The target was a STAS/SEC14 domain-containing protein from Flavobacteriaceae.

Target sequence: MSFTSKTIDLGFIVMELTEHCVTATVKEGVLIELEHIAALHEVFAEYYSERSFGYIDNRINQYAINLNPELYNTRYAKMVGIAIVCYTYNCIKNANFEKTFYNWPFGVFKDLDEAKSWIEKLIAEEK

Starting antibody Fv, with VH and VL each numbered sequentially: VH: QITLKESGPTLVKPTQTLTLTCTFSGFSISDPVVDISWIRQPPGKALEWLALITDSDFTSNNPSLKSRLTVTKDTSKNQVVLTMTNMDPVDTATYYCARIGTGYGFDYWGQGTLVTVSS VL: DIQMTQSPSSLSTSVGDRVTITCRASQGVGKHLAWYQQKPGKAPKLLIYEASSLQSGVASRFSGSGSGTDFTFTISSLQPEDVATYFCQQPFGLTSTFGQGTKLEIK

A model of the two together, with the target as the first chain:
């Protein structure tokens, strides 16, 4: 049975769910805190409890993440990695700094196709 | 004193590959937050941005030149290298390397090197 | 690509005059805009970064303003040594772009 893509809007973020990818766009001006991470994990528990997936942060908008180590240590077990897709120079610099706080696969990319391919590779390597 | 200097051939034939080197003095390419850009300027024309490489080895190329450009670092020689394939007479220009400053402006430039593409 | 359009393309004016050059981005770049001066046979020199911040060692007669898509560069009182071509540049995107330049001459 194939996975049908679904769009979920939590107010602060819009997510497109596919079989192995969650592609998310945080809305303009948001500050991401632990409560936002908890809301994401509830979505992951509903749709990915029995399948591995990768998370794509499609950074179209300007938003901030509270650089609290606890936020970066909060992991969902079925998530194989995080891919950041950047469209500005500043995003690249910030994402590579964030990478130093993360203990799981973390990639920085310039387009969605590269990010999706990287996630598919991580899924394949699990097997 | 911070300086950058471009070096490489001044004359290249059509279809050949150009390799240019940017050599740094007064700082190390291995120092944190050292990002480098390549820019060119055809005689009498506007500046054209070519590519960048960051301190984390992320690269971005001018999409109009696409896969013709490669930028790499050689930290042992304190250098950044630009490679440009399939040169054509329209690529005749002065080529610059520049450092990207904290305000993202290019705060230090090399003197430039004129590369002529001709039979 | 973010296109940068400068106006005017050339300008001829007198020593002591106020000079204004504008730069328009095809999409918003926040405050991420730089201004450069280039004299014949020389590399560009950074004058203004982040739209309005004066680079160290640059004369105070140079200034910049603006945000988003519309930016202005000003020389408060033109000096003979200011004869040059001036470029704006957006370093905001993954691909940086320059304006076409403004040639400044003295009458």
């Amino acid at each position: 049975m194939s996975f049908t893509s679904k769009t979920i809007d939590l107010g602060f973020i819009v997510m497109e769910l596919t079989e192995h990818c969650v592609t998310a766009t945080v809305k303009e001006g948001v500050l991401i805190e632990l409560e936002h991470i908890a809301a994401l994990h509830e979505v992951f528990a509903e749709y990915y409890s029995e399948r591995s997936f990768g998370y794509i942060d499609n950074r179209i908008n300007q938003y901030a993440i509270n650089l609290n180590p606890e936020l970066y240590n909060t992991r969902y077990a079925k998530m194989v990695g995080i891919a950041i897709v950047c469209y500005t120079y500043n995003c690249i610099k910030n994402a590579n700094f964030e990478k130093t706080f993360y203990n799981w696969p973390f990639g920085v990319f310039k387009d969605l196709d590269e990010a999706k391919s990287w996630i598919e590779k991580l899924i394949a390597e699990e097997k | 004193q911070i300086t950058l200097k471009e070096s490489g051939p001044t004359l290249v034939k059509p279809t050949q590959t150009l390799t240019l080197t940017c050599t740094f003095s007064g700082f190390s390419i291995s120092d944190p937050v050292v990002d480098i850009s390549w820019i060119r300027q055809p005689p009498g024309k506007a500046l054209e941005w070519l590519a960048l490489i960051t301190d984390s080895d992320f690269t971005s190329n001018n999409p109009s030149l696409k896969s013709r450009l490669t930028v790499t670092k050689d930290t042992s020689k304190n250098q950044v290298v630009l490679t440009m394939t399939n040169m054509d007479p329209v690529d005749t220009a002065t080529y610059y390397c520049a450092r990207i400053g904290t305000g993202y402006g290019f705060d230090y430039w090399g003197q430039g090197t004129l590369v002529t593409v001709s039979s | 690509d973010i296109q940068m359009t400068q106006s005017p393309s050339s300008l001829s004016t007198s020593v002591g005059d106020r000079v204004t050059i504008t730069c328009r981005a095809s999409q918003g770049v926040g405050k991420h805009l730089a201004w450069y001066q280039q004299k014949p046979g020389k590399a560009p020199k950074l004058l203004i970064y982040e739209a309005s911040s004066l680079q160290s060692g640059v004369a105070s007669r140079f200034s910049g303003s603006g945000s988003g898509t519309d930016f202005t560069f000003t020389i408060s009182s033109l000096q003979p040594e200011d004869v040059a071509t001036y470029f704006c540049q957006q370093p905001f995107g993954l691909t940086s772009t320059f304006g076409q330049g403004t040639k400044l001459e003295i009458k």

All structures and effects on binding described here were predicted by computation, and none was measured in a laboratory.

## Mutant 1: VL G93I

VL Gly93, in CDR-L3, only grazed target Tyr87, Thr88 and Tyr89. With G93I, predicted binding suffered, and the starting design remained the current lead. The mutant could not be placed reliably on the target. A branched side chain may have crowded this close approach, or the loop may have needed the flexibility of glycine.

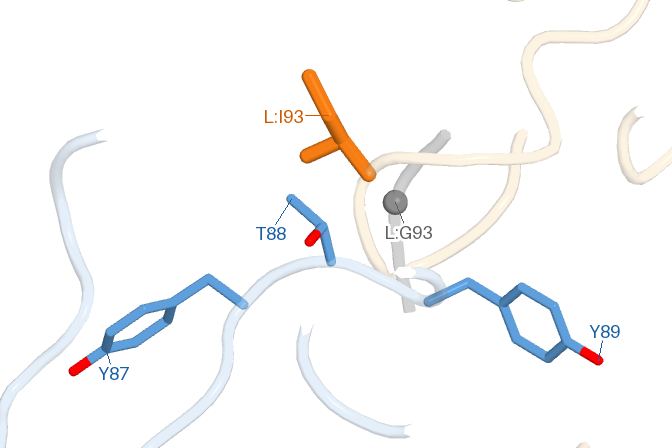
VL G93I is shown beside target Tyr87, Thr88 and Tyr89, with the old residue in gray, the new in orange and the target residues in blue. Here and below, any dashes link polar atoms that lie close in one sampled model; a bond that most other predictions lack is treated as absent in the text.

## Mutant 2: VL F92T

The neighboring VL Phe92 rested against target Thr88 and shared a backbone hydrogen bond with target Tyr89. On this prediction, F92T made binding weaker. Threonine kept the backbone bond but lost the packing, probably because it was too short to cover Thr88 as the ring had.

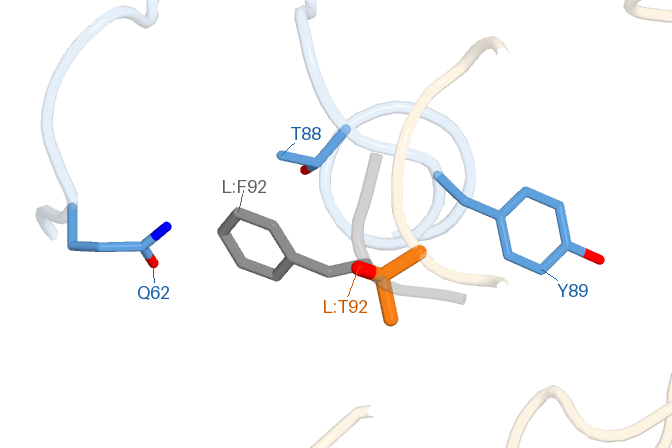
VL F92T is shown with target Gln62, Thr88 and Tyr89.

## Mutant 3: VH Y104F

In CDR-H3, VH Tyr104 lay against target Tyr89 and Asn90 and hydrogen-bonded to the latter. The computed verdict on Y104F was a roughly equivalent binder, and the mutation was not kept. Phenylalanine touched both residues without the hydrogen bond, while VH Asp35 stopped packing against Tyr89. The tyrosine hydroxyl apparently added little, perhaps because water could satisfy Asn90 about as well.

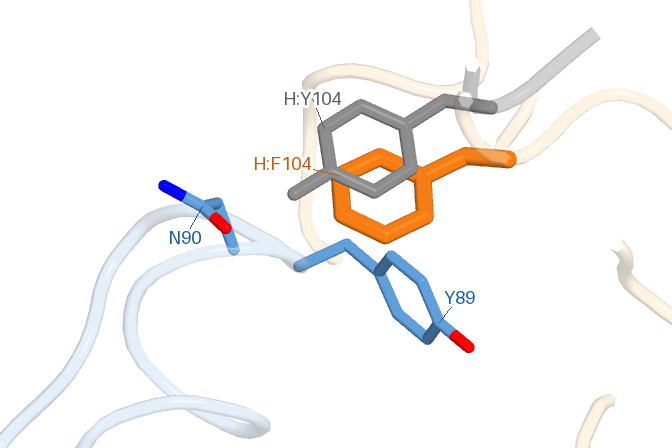
VH Y104F is shown with target Tyr89 and Asn90.

## Mutant 4: VH D35G

VH Asp35, in CDR-H1, formed a hydrogen bond with target Tyr89 and a salt bridge with target Lys93, and packed against both. Versus the current lead, D35G was predicted to bind far worse. No dependable model of the complex emerged. Glycine has no side chain to make these interactions, which suggested that the carboxylate had been an important anchor.

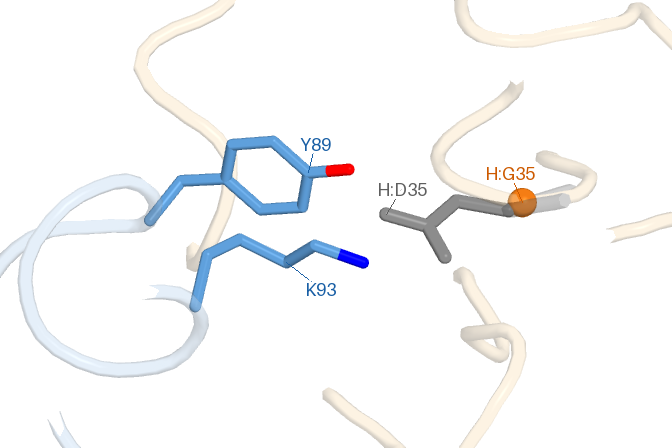
VH D35G is overlaid on the current lead's pose, beside target Tyr89 and Lys93.

## Mutant 5: VH D35Y

D35Y replaced the same aspartate, the partner of target Tyr89 and Lys93, with a large aromatic residue. Predicted affinity fell sharply, and the binding mode was again uncertain. Tyrosine can form hydrogen bonds, but it is uncharged and needs much more room. Together, the two substitutions pointed to a need for a compact acidic group.

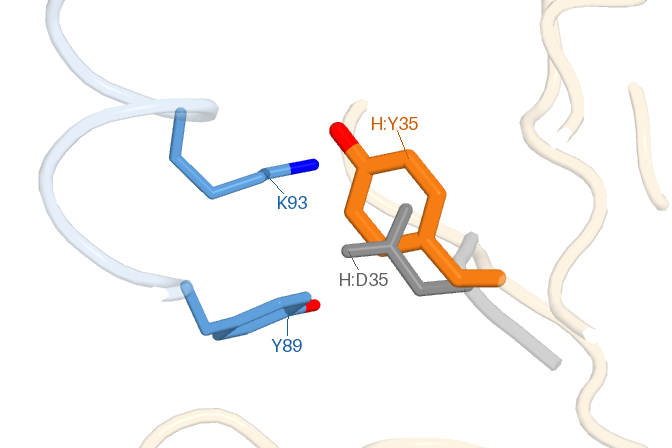
VH D35Y is overlaid on the current lead's pose, beside target Tyr89 and Lys93.

## Mutant 6: VL F92L

F92L exchanged the VL ring that covered target Thr88 for an aliphatic side chain. Modelled binding suffered greatly, and no trustworthy arrangement of the complex was found. Hydrophobicity alone seemed insufficient here, so the flat shape of the ring may have mattered. The contacts did not explain why leucine fared worse than threonine.

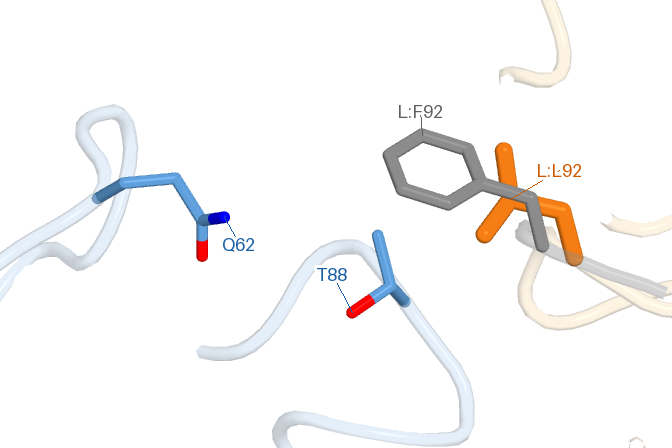
VL F92L is shown with target Gln62 and Thr88.

## Mutant 7: VL L94D

VL Leu94, in CDR-L3, nestled among target Tyr87, Thr88, Ile92 and Lys110. According to the prediction, L94D made binding much weaker. Its new contacts could not be assigned with confidence. Stripping water from a carboxylate in this largely nonpolar patch probably cost more than the nearby lysine could repay.

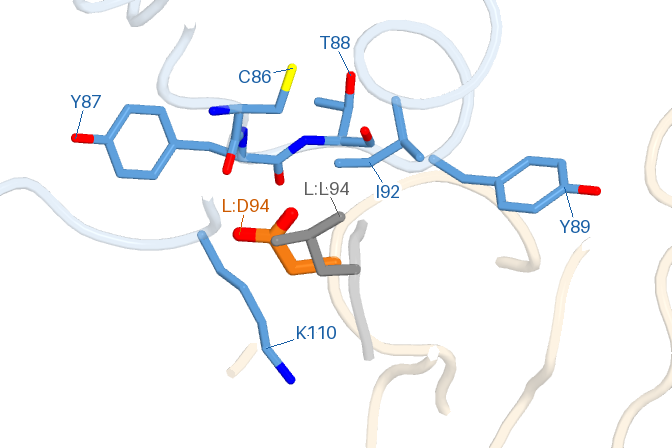
VL L94D is overlaid on the current lead's pose, among target residues including Tyr87, Thr88, Ile92 and Lys110.

## Mutant 8: VH I100F

VH Ile100, in CDR-H3, pressed against target Tyr89. The I100F mutant was judged a severely impaired binder in the calculation, which gave it no reliable position on the target. Several binder residues already surrounded Tyr89, so a larger, rigid ring may not have fitted among them.

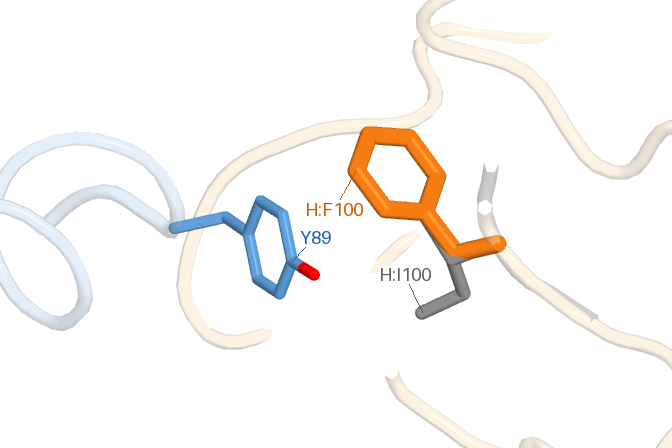
VH I100F is overlaid on the current lead's pose, beside target Tyr89.

## Mutant 9: VH V33N

VH Val33, in CDR-H1, made only glancing contact with target Lys93. Compared with the current lead, V33N was predicted to bind better, and it was carried forward. Asparagine also just brushed Lys93, and VH Asp35 lost its packing against target Tyr89, so the contacts offered no clear explanation. A polar amide may simply have suited the neighborhood of a charged lysine better than valine did.

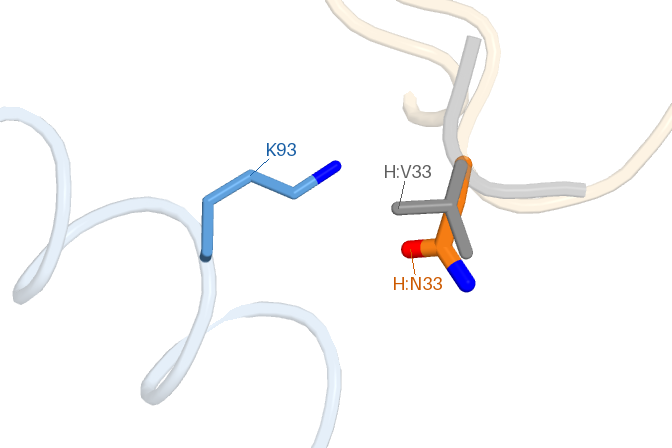
VH V33N is shown with target Lys93.

## Mutant 10: VL F92Y

F92Y added a hydroxyl to the VL ring lying against target Thr88. Computed affinity rose, and the mutation joined VH V33N in the current lead. Tyrosine preserved both the Thr88 packing and the backbone bond to target Tyr89, consistent with a preference for an aromatic residue. No new hydrogen bond accounted for the gain, although the hydroxyl may have made the ring's edge more compatible with water.

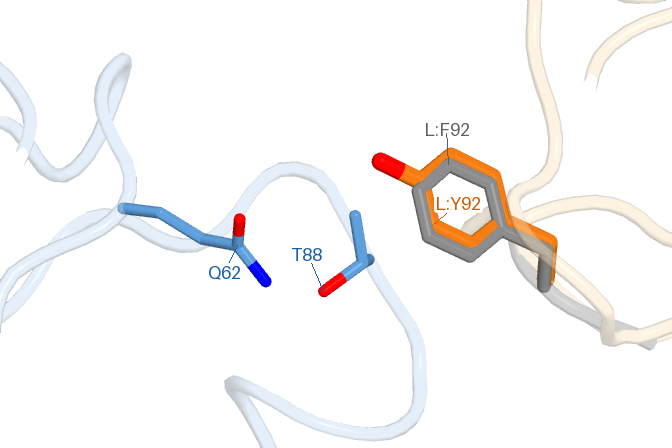
VL F92Y is shown with target Gln62 and Thr88.

## Mutant 11: VL S96W

VL Ser96, in CDR-L3, had no persistent contact with the target. With S96W, predicted binding improved, and this mutant became the current lead. Tryptophan reached target Tyr89, while VH Thr54 gained packing against Tyr89 and VH Tyr104 against target Lys93. The indole probably filled space that serine had left empty and helped the heavy-chain loops settle more closely.

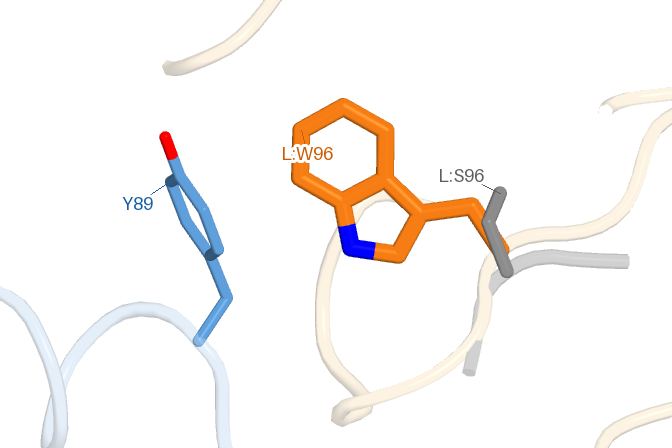
VL S96W is shown with target Tyr89.

## Mutant 12: VL Y92K

VL Tyr92 leaned on target Thr88 and held the backbone bond to target Tyr89. In the model, Y92K weakened binding, so tyrosine was retained. Lysine kept both local interactions, but packing was lost between VH Thr54 and target Tyr89, VH Tyr104 and target Lys93, and VL Leu94 and target Ile92. Like threonine and leucine, lysine lacked the ring that may have steadied the wider interface.

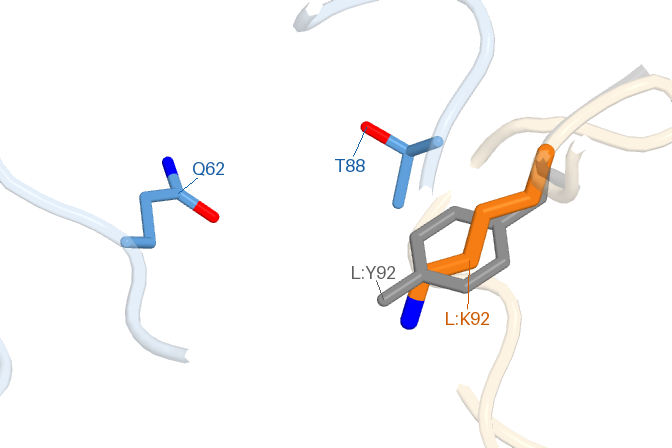
VL Y92K is shown with target Gln62 and Thr88.

## Mutant 13: VH F58E

VH Phe58, in CDR-H2, lay across target Ile92 and Lys110. The predicted verdict on F58E was an impaired binder, and it was set aside. Glutamate still touched Ile92 but left Lys110, instead contacting and hydrogen-bonding to target Asn96. Meanwhile, VH Ser56 lost its own bond to Asn96, and VH Thr54 its packing against target Tyr89. The mutant seemed to have traded one hydrogen bond for another while giving up aromatic packing.

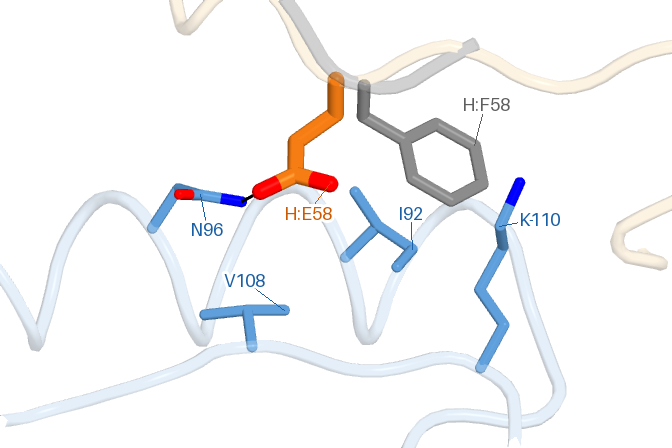
VH F58E is shown with target Ile92, Asn96, Val108 and Lys110.

## Mutant 14: VL L94F

L94F enlarged the VL side chain seated among target Tyr87, Thr88, Ile92 and Lys110. Against the current lead, it was predicted to bind worse and was not adopted. Phenylalanine kept those neighbors and added target Cys86 and Tyr89, while VL His32 gained contact with target Asn90. The broader contact did not explain the decline, but accommodating the ring may have strained a site better shaped for leucine.

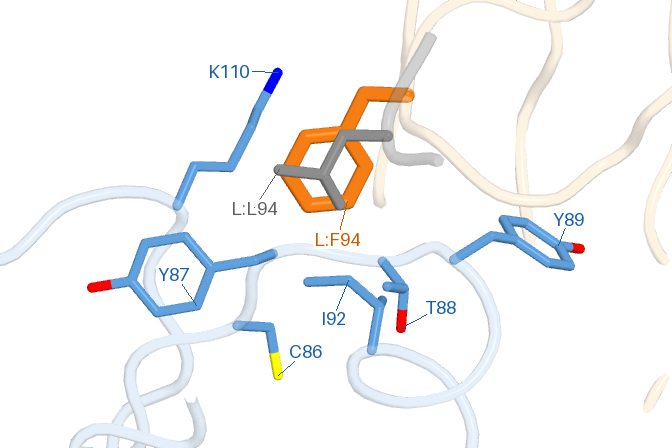
VL L94F is shown with target Cys86, Tyr87, Thr88, Tyr89, Ile92 and Lys110.

## The final design and the target's preferences

The best design combined VH V33N with VL F92Y/S96W and was predicted to bind far better than the starting Fv. Its interface was modelled with confidence, and in it VH Asn33 formed a hydrogen bond to target Lys93 that had not appeared when the mutation was introduced.

Final sequence: VH: QITLKESGPTLVKPTQTLTLTCTFSGFSISDPNVDISWIRQPPGKALEWLALITDSDFTSNNPSLKSRLTVTKDTSKNQVVLTMTNMDPVDTATYYCARIGTGYGFDYWGQGTLVTVSS VL: DIQMTQSPSSLSTSVGDRVTITCRASQGVGKHLAWYQQKPGKAPKLLIYEASSLQSGVASRFSGSGSGTDFTFTISSLQPEDVATYFCQQPYGLTWTFGQGTKLEIK

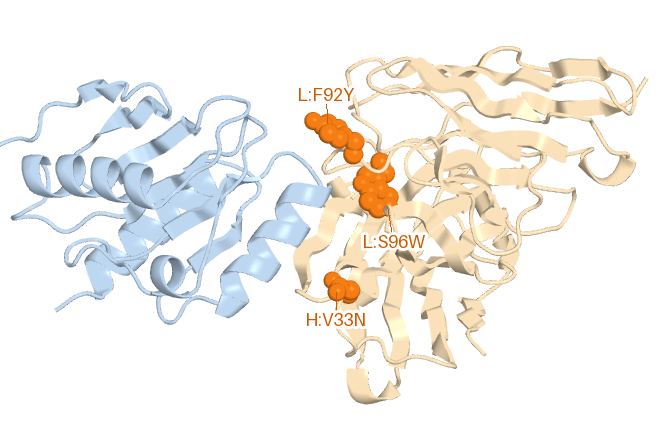
The whole final complex is shown with the target in pale blue, the binder in pale orange and the side chains changed by VH V33N and VL F92Y/S96W as orange spheres.

The predictions favored a binder that enclosed target Tyr89 and offered polar partners to target Lys93. A short acidic residue, VH Asp35, served both, with VH Asn33 and VH Asp55 also engaging the lysine. Around Tyr89, the preferred residues were isoleucine at VH 100 and tryptophan at VL 96, while either tyrosine or phenylalanine served at VH 104. Target Thr88 was best covered by an aromatic residue at VL 92, preferably tyrosine. The patch around target Ile92 and Lys110 favored the hydrophobic VL Leu94 and VH Phe58.

The changes to avoid, on these predictions, were removing the acid at VH 35, losing the ring at VL 92, placing acids at VL 94 or VH 58, and adding bulk at VL 93, VL 94 or VH 100. Extra size appeared useful where it reached unfilled space, but more contacts alone did not ensure stronger predicted binding.